A lone tyrosine sits on a loop of the target, between a helix and a strand, and both chains of the antibody close around it. The target is an Insulinase family protein from Candidatus Lokiarchaeota archaeon, and the binder is an antibody Fv made of VH and VL. Residues are numbered sequentially along each chain.

Target sequence: MPEGLLLLHFNNRSGIEILDKHPKEIASRISKKTLLQVYNMHQYSRQEGTAWLNLESINFISYYSGPSSNYFVVLILNILEDPEDFEKEIEVIAQKVLNNLDSGQENGYLPIAALRELELA

Starting binder, the first parent sequence: VH: QVQLVESGGGVVQPGRSLRLSCAASGFTFSNYIMHWVRQAPGKGLEWVAVMNPKGDFTDYVDSVKGRFTISRDNSKNTLYLQMNRLRAEDTAVYYCARDPPDGGSGGRGGLVYGMDVWGQGTTVTVSS VL: DIQMTQSPSSLSASVGDRVTITCRASQGVFTLLGWYQQKPGKAPKRLIYAADDLESGVPSRFSGSGSGTEFTLTISSVQPEDFVTYYCLQILRPPHTFGGGTKVEIK

Co-folded model of the target and the binder:
């Protein structure tokens, strides 16, 4: 099962930032260069879309909200999982996360409904 | 072995057109972002254009916008640069370069981004 | 557009010297910067990506550092084959821009 979920945002002043994460410890396994790789995978896109990377040290699938808002919903996979198997799931999860942005609540931007889609207990 | 080979350079008069080709081998061309970069005689490197794997994103340096068109044929593993209304300042060696694949087309390898493999170049001379 | 200012435009060194080349970006590019070497009559070859990561097969005497707006390429002990031209490149966004280049010459 997936290892974690990240919500990222990019802006020209601060770069790529983690707005929310689950579990909280997942961010300690992800370098800033890896976060910039998520940005780079989507930088040549005129629209929203999905991208993925499967490496020995990192395996993830990312949904990009498009250049008007620059949000990224990133599902961290274990090394045995195939990112292509999650292409439909990431779109559903990302929609739930992105629809929750206006709440901006103290409890974070990752709604329980999105976490339950991934079985992240 | 990964290889990029440019062709189609030559000597042309100002106002004329030229089409460059870049033949790719040794890697899955359809997964890679591709760039054109040029170098005028005795000058530095200048980025010219980029195209994503699907061909639905392009961008250009301002001096060539509206005159140059980047394109690709993934079935032939070939990148193109159509150069119209050529000017003397377009005189340069033109290189194609690959950039690690976007993730949507099955990116593998290390955390490597930016132009990693370049062709040997083809020379374009625009003179009267 | 992001302007890259590279200095010096040329320098002289003896074999074994430590050489340092700098690039400054007109706005922050984080670590999205590479260093390239170009021998006369040849295509550029990447040495460093992501500001400080050494390309496979590049000698360990080459190193990169910096983030944001200021970056350096260092050759710890320059060798005869290193007396060539070096460029930085930002890849934060198009139009991508190179520094003006640094020619390293034998003293």
């Amino acid at each position: 099962m997936p290892e974690g979920l990240l919500l990222l945002h990019f802006n020209n002043r601060s770069g790529i930032e983690i707005l929310d994460k689950h579990p909280k410890e997942i961010a300690s396994r992800i370098s800033k260069k890896t976060l910039l790789q998520v940005y780079n995978m989507h930088q040549y896109s005129r629209q929203e879309g999905t991208a993925w990377l499967n490496l020995e040290s990192i395996n993830f699938i990312s949904y990009y909200s498009g250049p008007s808002s620059n949000y990224f919903v990133v599902l961290i996979l274990n090394i045995l999982e195939d990112p292509e198997d999650f292409e439909k799931e990431i779109e559903v999860i990302a929609q739930k996360v992105l629809n929750n942005l206006d709440s901006g609540q103290e409890n974070g931007y990752l709604p329980i409904a999105a976490l339950r889609e991934l079985e992240l207990a | 072995q990964v290889q990029l080979v440019e062709s189609g350079g030559g000597v042309v008069q100002p106002g004329r057109s030229l089409r460059l080709s870049c033949a790719a081998s040794g890697f899955t061309f359809s997964n890679y972002i591709m760039h054109w970069v040029r170098q005028a005689p005795g000058k530095g490197l200048e980025w010219v254009a980029v195209m994503n794997p699907k061909g639905d994103f392009t961008d250009y340096v301002d001096s060539v916008k509206g005159r140059f068109t980047i394109s690709r044929d993934n079935s032939k593993n070939t990148l193109y640069l159509q150069m119209n209304r050529l000017r003397a300042e377009d005189t340069a060696v033109y290189y194609c370069a690959r950039d690690p694949p976007d993730g949507g087309s099955g990116g593998r390898g290390g955390l490597v981004y930016g132009m990693d493999v370049w062709g040997q170049g083809t020379t374009v001379t625009v003179s009267s | 557009d992001i302007q890259m200012t590279q200095s010096p435009s040329s320098l002289s060194a003896s074999v074994g010297d430590r050489v340092t080349i700098t690039c400054r970006a007109s706005q922050g590019v984080f670590t999205l910067l590479g260093w390239y070497q170009q021998k006369p009559g040849k295509a550029p070859k990447r040495l460093i990506y992501a500001a400080d990561d050494l390309e496979s097969g590049v000698p360990s005497r080459f190193s990169g550092s910096g983030s944001g707006t200021e970056f350096t390429l260092t050759i710890s002990s320059v060798q005869p084959e290193d007396f060539v031209t070096y460029y930085c490149l930002q890849i934060l966004r198009p139009p991508h821009t190179f520094g003006g280049g640094t020619k390293v010459e034998i003293k």

That tyrosine is target Tyr44. VH Ile33, Val50 and Phe57 pack on it, and the side chain of VH Asn52 hydrogen-bonds to its backbone. VL Pro94 and His96 cover it from the light chain. Nearby, target Lys33 forms salt bridges with VL Asp52 and Asp53, while VL Phe30 rests on a patch made by target Phe10, Ser14, Gly15 and Leu36. The long CDR-H3 runs along the target strand from Thr50 to Leu55.

All the structures and binding changes below are computed, not measured. Whether any of these antibodies really binds is unknown.

## Mutant 1: VH positions 57 and 109

The mutations are VH Phe57→Thr in CDR-H2 and VH Gly109→Phe in CDR-H3. In the parent sequence, Phe57 packs on target Tyr44 and Arg46, and Gly109 only grazes Leu55.

For the binder in complex with the target, the Phe57→Thr, Gly109→Phe variant is predicted to be a strongly affinity-reducing change, so the parent sequence stays. The model cannot place either new side chain reliably. Threonine is smaller and more polar than phenylalanine, which probably costs packing on Tyr44, but the pair does not show which mutation matters more.

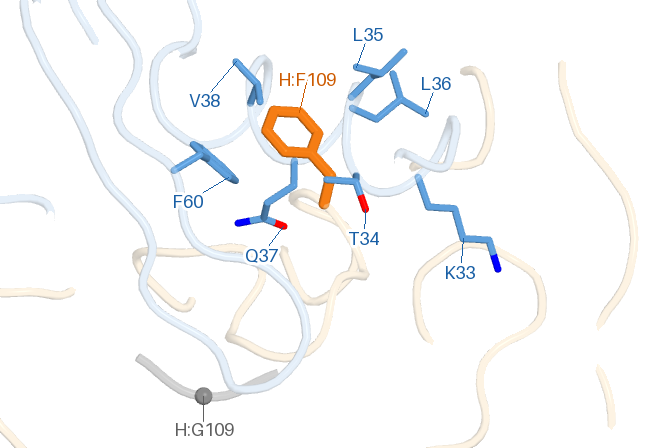
VH Gly109→Phe laid onto the parent pose, with the old residue gray, the new one orange and target residues including Lys33, Leu36 and Gln37 blue. The close-ups each come from a single predicted structure, whose polar contacts are dashed; the text counts only contacts that most of the models share.

## Mutant 2: VH position 107 and VL position 30

Here VH Gly107→Ile in CDR-H3 joins VL Phe30→Thr in CDR-L1. Gly107 lies lightly against target Trp52 and Asn54; Phe30 packs on Phe10, Ser14, Gly15 and Leu36.

Provided both mutations are present, the binder's hold on the target is predicted to loosen greatly, and the parent sequence is kept. Thr30 still packs on Leu36 but loses the other three residues, and the hydrogen bond from the backbone of VL Ala50 to Lys33 disappears. Ile107 gains nothing over glycine. The smaller, more polar threonine likely fills the patch poorly.

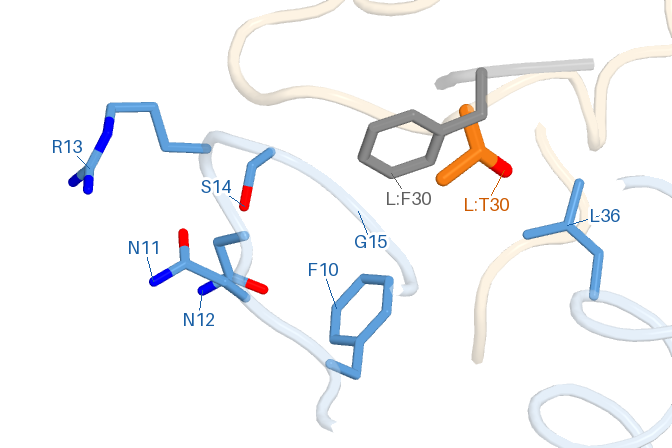
VL Phe30→Thr beside target Phe10, Ser14, Gly15 and Leu36.

## Mutant 3: VH positions 35 and 57

The mutations are VH His35→Val in CDR-H1 and VH Phe57→Met in CDR-H2. His35 makes slight contact with target Tyr44, while Phe57 packs on Tyr44 and Arg46.

The grip of this double variant on the target is predicted to loosen by a large margin. The parent sequence is unchanged. Neither new residue has a trustworthy position, so the contacts cannot be compared. Methionine is nonpolar but has no aromatic ring, a possible loss beside Tyr44 and Arg46; the change at 35 may contribute too.

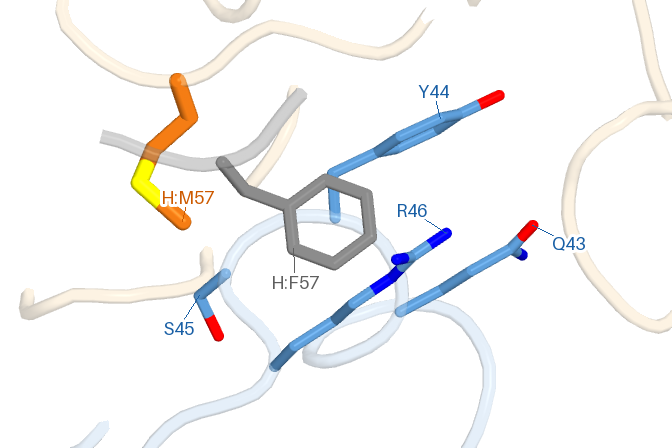
VH Phe57→Met near target Tyr44, Ser45 and Arg46.

## Mutant 4: VH position 35 and VL position 30

This mutant combines VH His35→Asn with VL Phe30→Leu. The old His35 touches Tyr44 lightly, and the old Phe30 covers Phe10, Ser14, Gly15 and Leu36.

Together, His35→Asn and Phe30→Leu are expected to weaken binding severely, and the parent sequence carries on. The new side chains are not placed with confidence. Leucine is greasy, like phenylalanine, but smaller and without a ring, so it may cover less of the patch. The mutation at 35 clouds that reading.

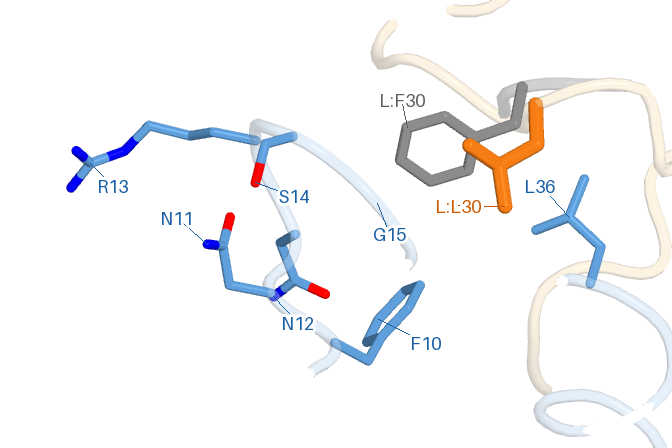
VL Phe30→Leu laid onto the parent pose, facing target Phe10, Ser14, Gly15 and Leu36.

## Mutant 5: VL positions 91 and 93

Both mutations fall in CDR-L3: VL Ile91→Asn and VL Arg93→Ser. The backbone of Ile91 hydrogen-bonds to target Gln43, and Arg93 brushes Asn12, Tyr39 and Gln43.

For the binder in complex with the target, this pair is predicted to be a strongly affinity-reducing change; the parent sequence remains. The model offers no dependable position for Asn91 or Ser93. Because the Ile91 bond comes from the backbone, losing its side chain does not directly explain the drop, and the contacts leave the cause open.

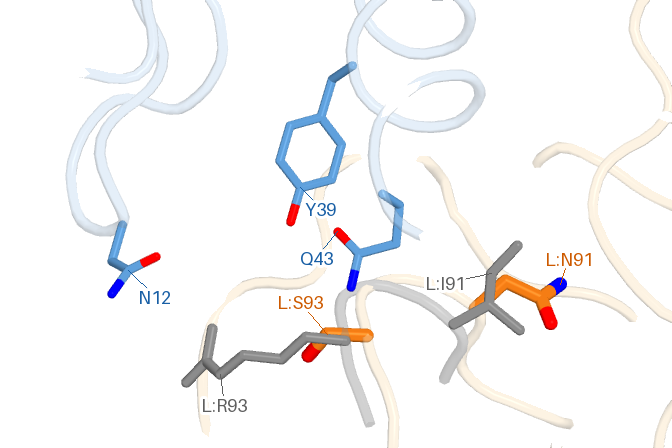
VL Ile91→Asn and Arg93→Ser near target Asn12, Tyr39 and Gln43.

## Mutant 6: VH position 103 and VL position 32

The mutations are VH Gly103→His in CDR-H3 and VL Leu32→Ile in CDR-L1. Gly103 is bound to target Trp52 through backbone hydrogen bonds, and Leu32 packs on Leu36 and Tyr39.

Provided both are present, the binder's hold is predicted to loosen greatly, leaving the parent sequence in place. The binder shifts on the target. His103 only skims Leu53 and Asn54, and Ile32 only skims Asn40. Also gone are the Asn52 bond to Tyr44, the packing of VH Tyr113 on Asn40 and the Ala50 bond to Lys33. Histidine's bulk may not fit where glycine sat, though the two mutations cannot be separated.

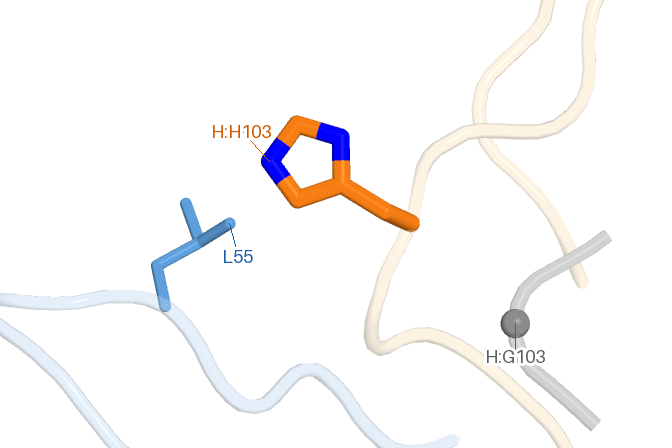
VH Gly103→His near target Leu55, with the parent binder laid onto the mutant's pose.

## Mutant 7: VL positions 31 and 96

VL Thr31→Ser in CDR-L1 is paired with VL His96→Phe in CDR-L3. Thr31 makes slight contact with target Lys33 and Leu36; His96 both packs on and hydrogen-bonds to Tyr44.

The grip of this variant on the target is predicted to loosen sharply, so the parent sequence stands. Neither replacement is confidently positioned. Phenylalanine keeps an aromatic ring but cannot hydrogen-bond through its side chain, a likely cost at Tyr44.

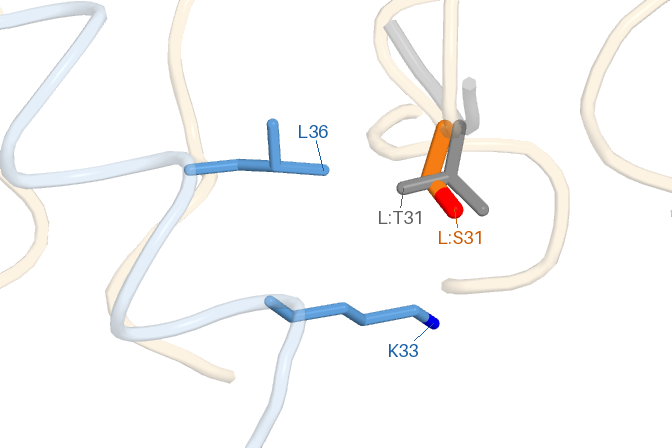
VL Thr31→Ser laid onto the parent pose, near target Lys33 and Leu36.

## Mutant 8: VH positions 50 and 104

The mutations are VH Val50→Glu in CDR-H2 and VH Gly104→Thr in CDR-H3. Val50 packs on target Tyr44, while Gly104 lies loosely along Thr50, Ala51 and Trp52.

Val50→Glu with Gly104→Thr is expected to leave binding about as it is, and the parent sequence is retained. The binder now sits differently. Glu50 forms a salt bridge with target Arg46, and Thr104 packs on Leu55. The new charge pairing may offset the lost packing on Tyr44.

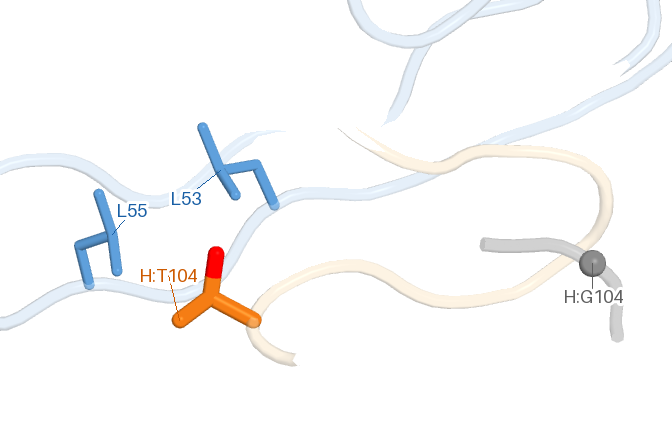
VH Gly104→Thr near target Leu53 and Leu55, with the parent binder laid onto the mutant's pose.

## Mutant 9: VH positions 50 and 52

Two CDR-H2 residues change: VH Val50→Asp and VH Asn52→Gln. Val50 packs on Tyr44, and the Asn52 side chain hydrogen-bonds to that tyrosine's backbone.

For the binder in complex with the target, this is predicted to be a strongly affinity-reducing change. The parent sequence does not move. Both new side chains lack a reliable placement. Aspartate is shorter than the glutamate of the previous mutant and may not reach Arg46 as well, but the longer glutamine at 52 could equally be at fault.

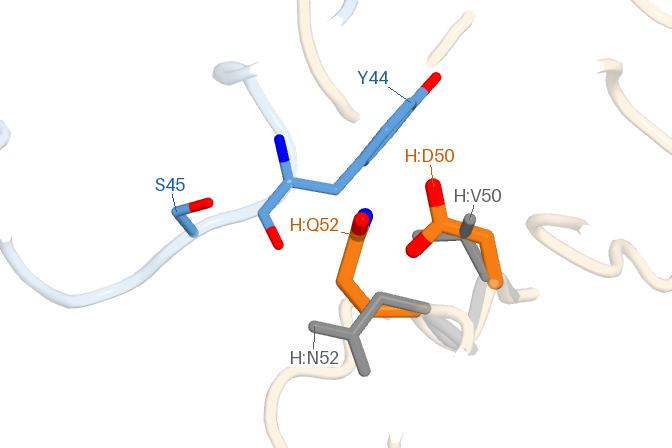
VH Val50→Asp and Asn52→Gln laid onto the parent pose, near target Tyr44 and Ser45.

## Mutant 10: VH position 113 and VL position 30

The mutations are VH Tyr113→Gly in CDR-H3 and VL Phe30→Asn in CDR-L1. Tyr113 packs on target Gln37 and Asn40; Phe30 packs on Phe10, Ser14, Gly15 and Leu36.

Provided both mutations are present, the binder's hold is predicted to loosen greatly, and the parent sequence persists. The model is unsure where either residue goes. Glycine has no side chain to pack, and asparagine is polar where the patch is partly greasy, so both probably cost contact.

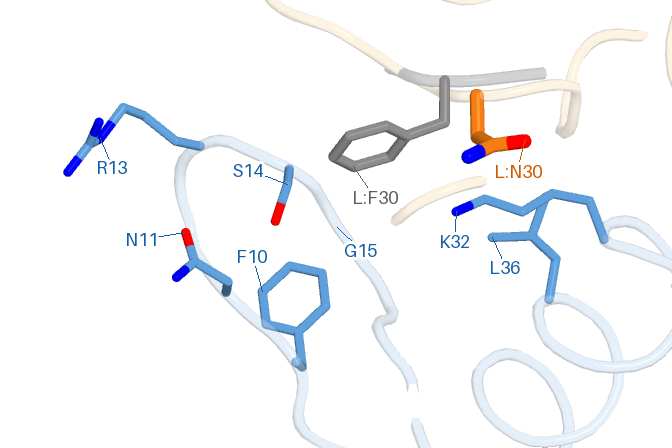
VL Phe30→Asn near target Phe10, Ser14, Gly15 and Leu36.

## Mutant 11: VH position 101 and VL position 30

VH Pro101→Asp in CDR-H3 accompanies VL Phe30→Tyr. Pro101 has no lasting contact with the target, whereas Phe30 covers the Phe10, Ser14, Gly15 and Leu36 patch.

The grip of this variant is predicted to loosen by a large margin, so the parent sequence is kept. Neither new residue is modelled with confidence. Tyrosine keeps the ring and adds a polar hydroxyl, which may sit badly against Phe10 and Leu36. The aspartate could also be responsible.

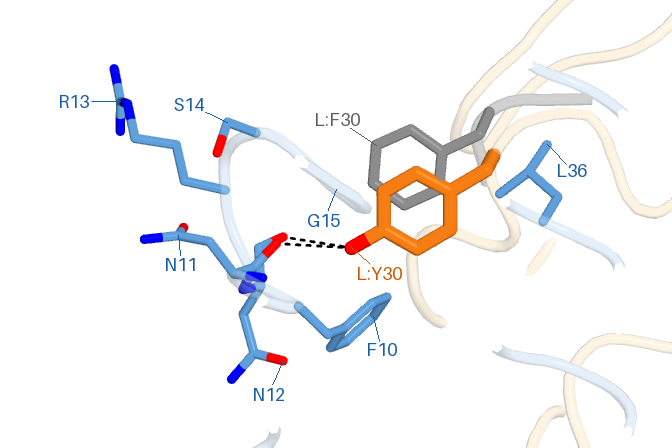
VL Phe30→Tyr near target Phe10, Ser14, Gly15 and Leu36.

## Mutant 12: VH positions 100 and 107

Both mutations are in CDR-H3: VH Pro100→Ile and VH Gly107→Ser. Pro100 makes no steady contact with the target, and Gly107 lies lightly against Trp52 and Asn54.

Pro100→Ile with Gly107→Ser is expected to improve binding clearly, and this mutant becomes the parent sequence. Ile100 packs on target Asn40, and the Ser107 backbone hydrogen-bonds with the backbones of Trp52 and Asn54. Elsewhere, VH Asp56 packs on Arg46, Asp99 hydrogen-bonds to Tyr44 and Arg108 packs on Trp52, while VL His96 loses its packing on Tyr44. The added contacts probably outweigh that loss, but the credit is shared.

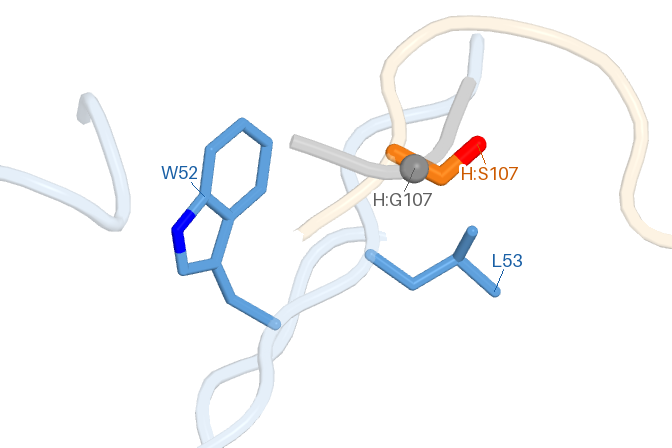
VH Gly107→Ser near target Trp52 and Leu53.

## Mutant 13: VH positions 33 and 52

On the new parent sequence, the mutations are VH Ile33→Trp in CDR-H1 and VH Asn52→Ile in CDR-H2. Ile33 packs on target Tyr44, and the Asn52 side chain hydrogen-bonds to the Tyr44 backbone.

For the binder in complex with the target, this pair is predicted to be a strongly affinity-reducing change, so the parent sequence from mutant 12 stays. Neither side chain has a dependable position. Isoleucine cannot make the side-chain hydrogen bond that asparagine makes, and tryptophan may be too large at 33.

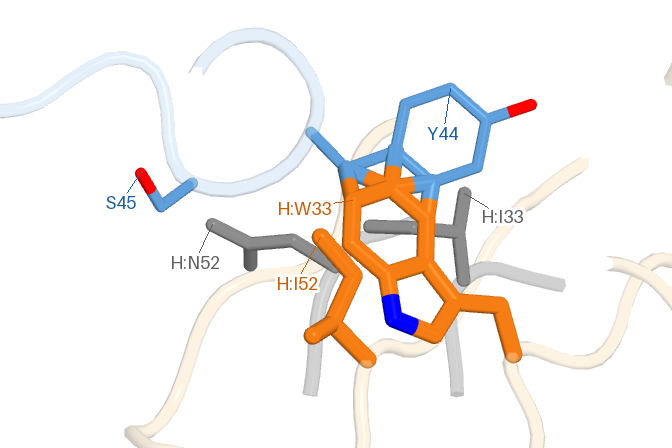
VH Ile33→Trp and Asn52→Ile near target Tyr44 and Ser45.

## Mutant 14: VH positions 105 and 112

The mutations are VH Ser105→Arg and VH Val112→Phe, both in CDR-H3. Ser105 barely meets target Trp52, and Val112 has no steady contact.

Provided both are present, the binder's hold is predicted to tighten clearly, and this mutant becomes the parent sequence. Arg105 packs on Trp52 and forms salt bridges with target Asp82 and Glu84. Phe112 packs on Leu53 and Leu55. Ile100 now also reaches Met41, the Thr58 backbone bonds to Arg46, and Asp102 pairs with Trp52 through the backbone. Asp56 packing on Arg46 and the Ser107 backbone bonds are lost. Opposite charges and added greasy surface likely explain the gain, in shares that cannot be divided.

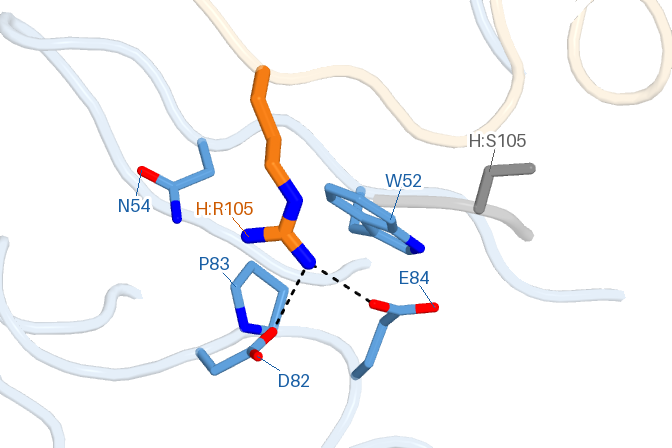
VH Ser105→Arg near target Trp52, Asp82 and Glu84, with the parent binder laid onto the mutant's pose.

## The best design

The best design overall is mutant 14, which carries VH Pro100→Ile, Ser105→Arg, Ser107 in place of Gly107, and Val112→Phe. It is predicted to bind far better than the starting antibody.

Final sequence: VH: QVQLVESGGGVVQPGRSLRLSCAASGFTFSNYIMHWVRQAPGKGLEWVAVMNPKGDFTDYVDSVKGRFTISRDNSKNTLYLQMNRLRAEDTAVYYCARDIPDGGRGSRGGLFYGMDVWGQGTTVTVSS VL: DIQMTQSPSSLSASVGDRVTITCRASQGVFTLLGWYQQKPGKAPKRLIYAADDLESGVPSRFSGSGSGTEFTLTISSVQPEDFVTYYCLQILRPPHTFGGGTKVEIK

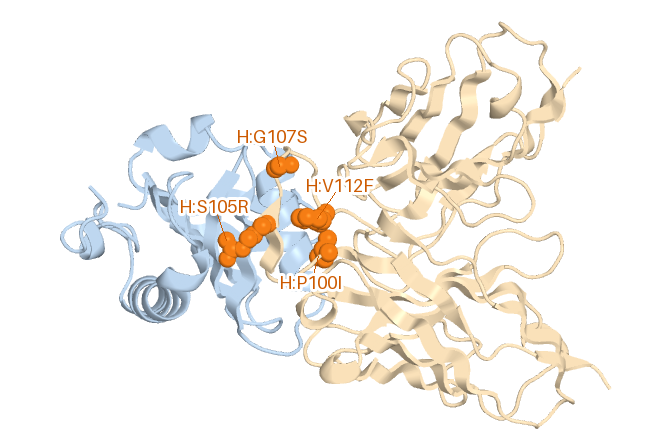
The whole complex, with the target pale blue, the binder pale orange and the side chains that differ from the start shown as orange spheres.

## What this target wants from a binder

The predictions favor a snug, mostly nonpolar surround for target Tyr44, with VH Ile33, Val50 and Phe57 packing on it, and VH Asn52 and VL His96 adding hydrogen bonds. Changes at 33, 52, 57 and 96 all came with large predicted losses, though always alongside another mutation. Position 50 is less strict: glutamate was tolerated in one pairing, while aspartate was not in another.

At VL position 30, phenylalanine is favored over threonine, leucine, asparagine and tyrosine, again with a partner mutation each time. VL Asp52 and Asp53 suit the positive charge of Lys33, but they were never varied, so their importance is inferred from contacts alone.

CDR-H3 offers the most room to gain. The predictions favor a positive side chain at VH 105, facing Asp82 and Glu84, an aromatic one at 112 against Leu53 and Leu55, and a greasy one at 100. Small residues look safer at 103 and 107, where histidine and isoleucine appeared in losing pairs. Best avoided are polar swaps on the Phe30 patch, loss of the ring at VH Tyr113, and bulk where the loop runs close to the target strand.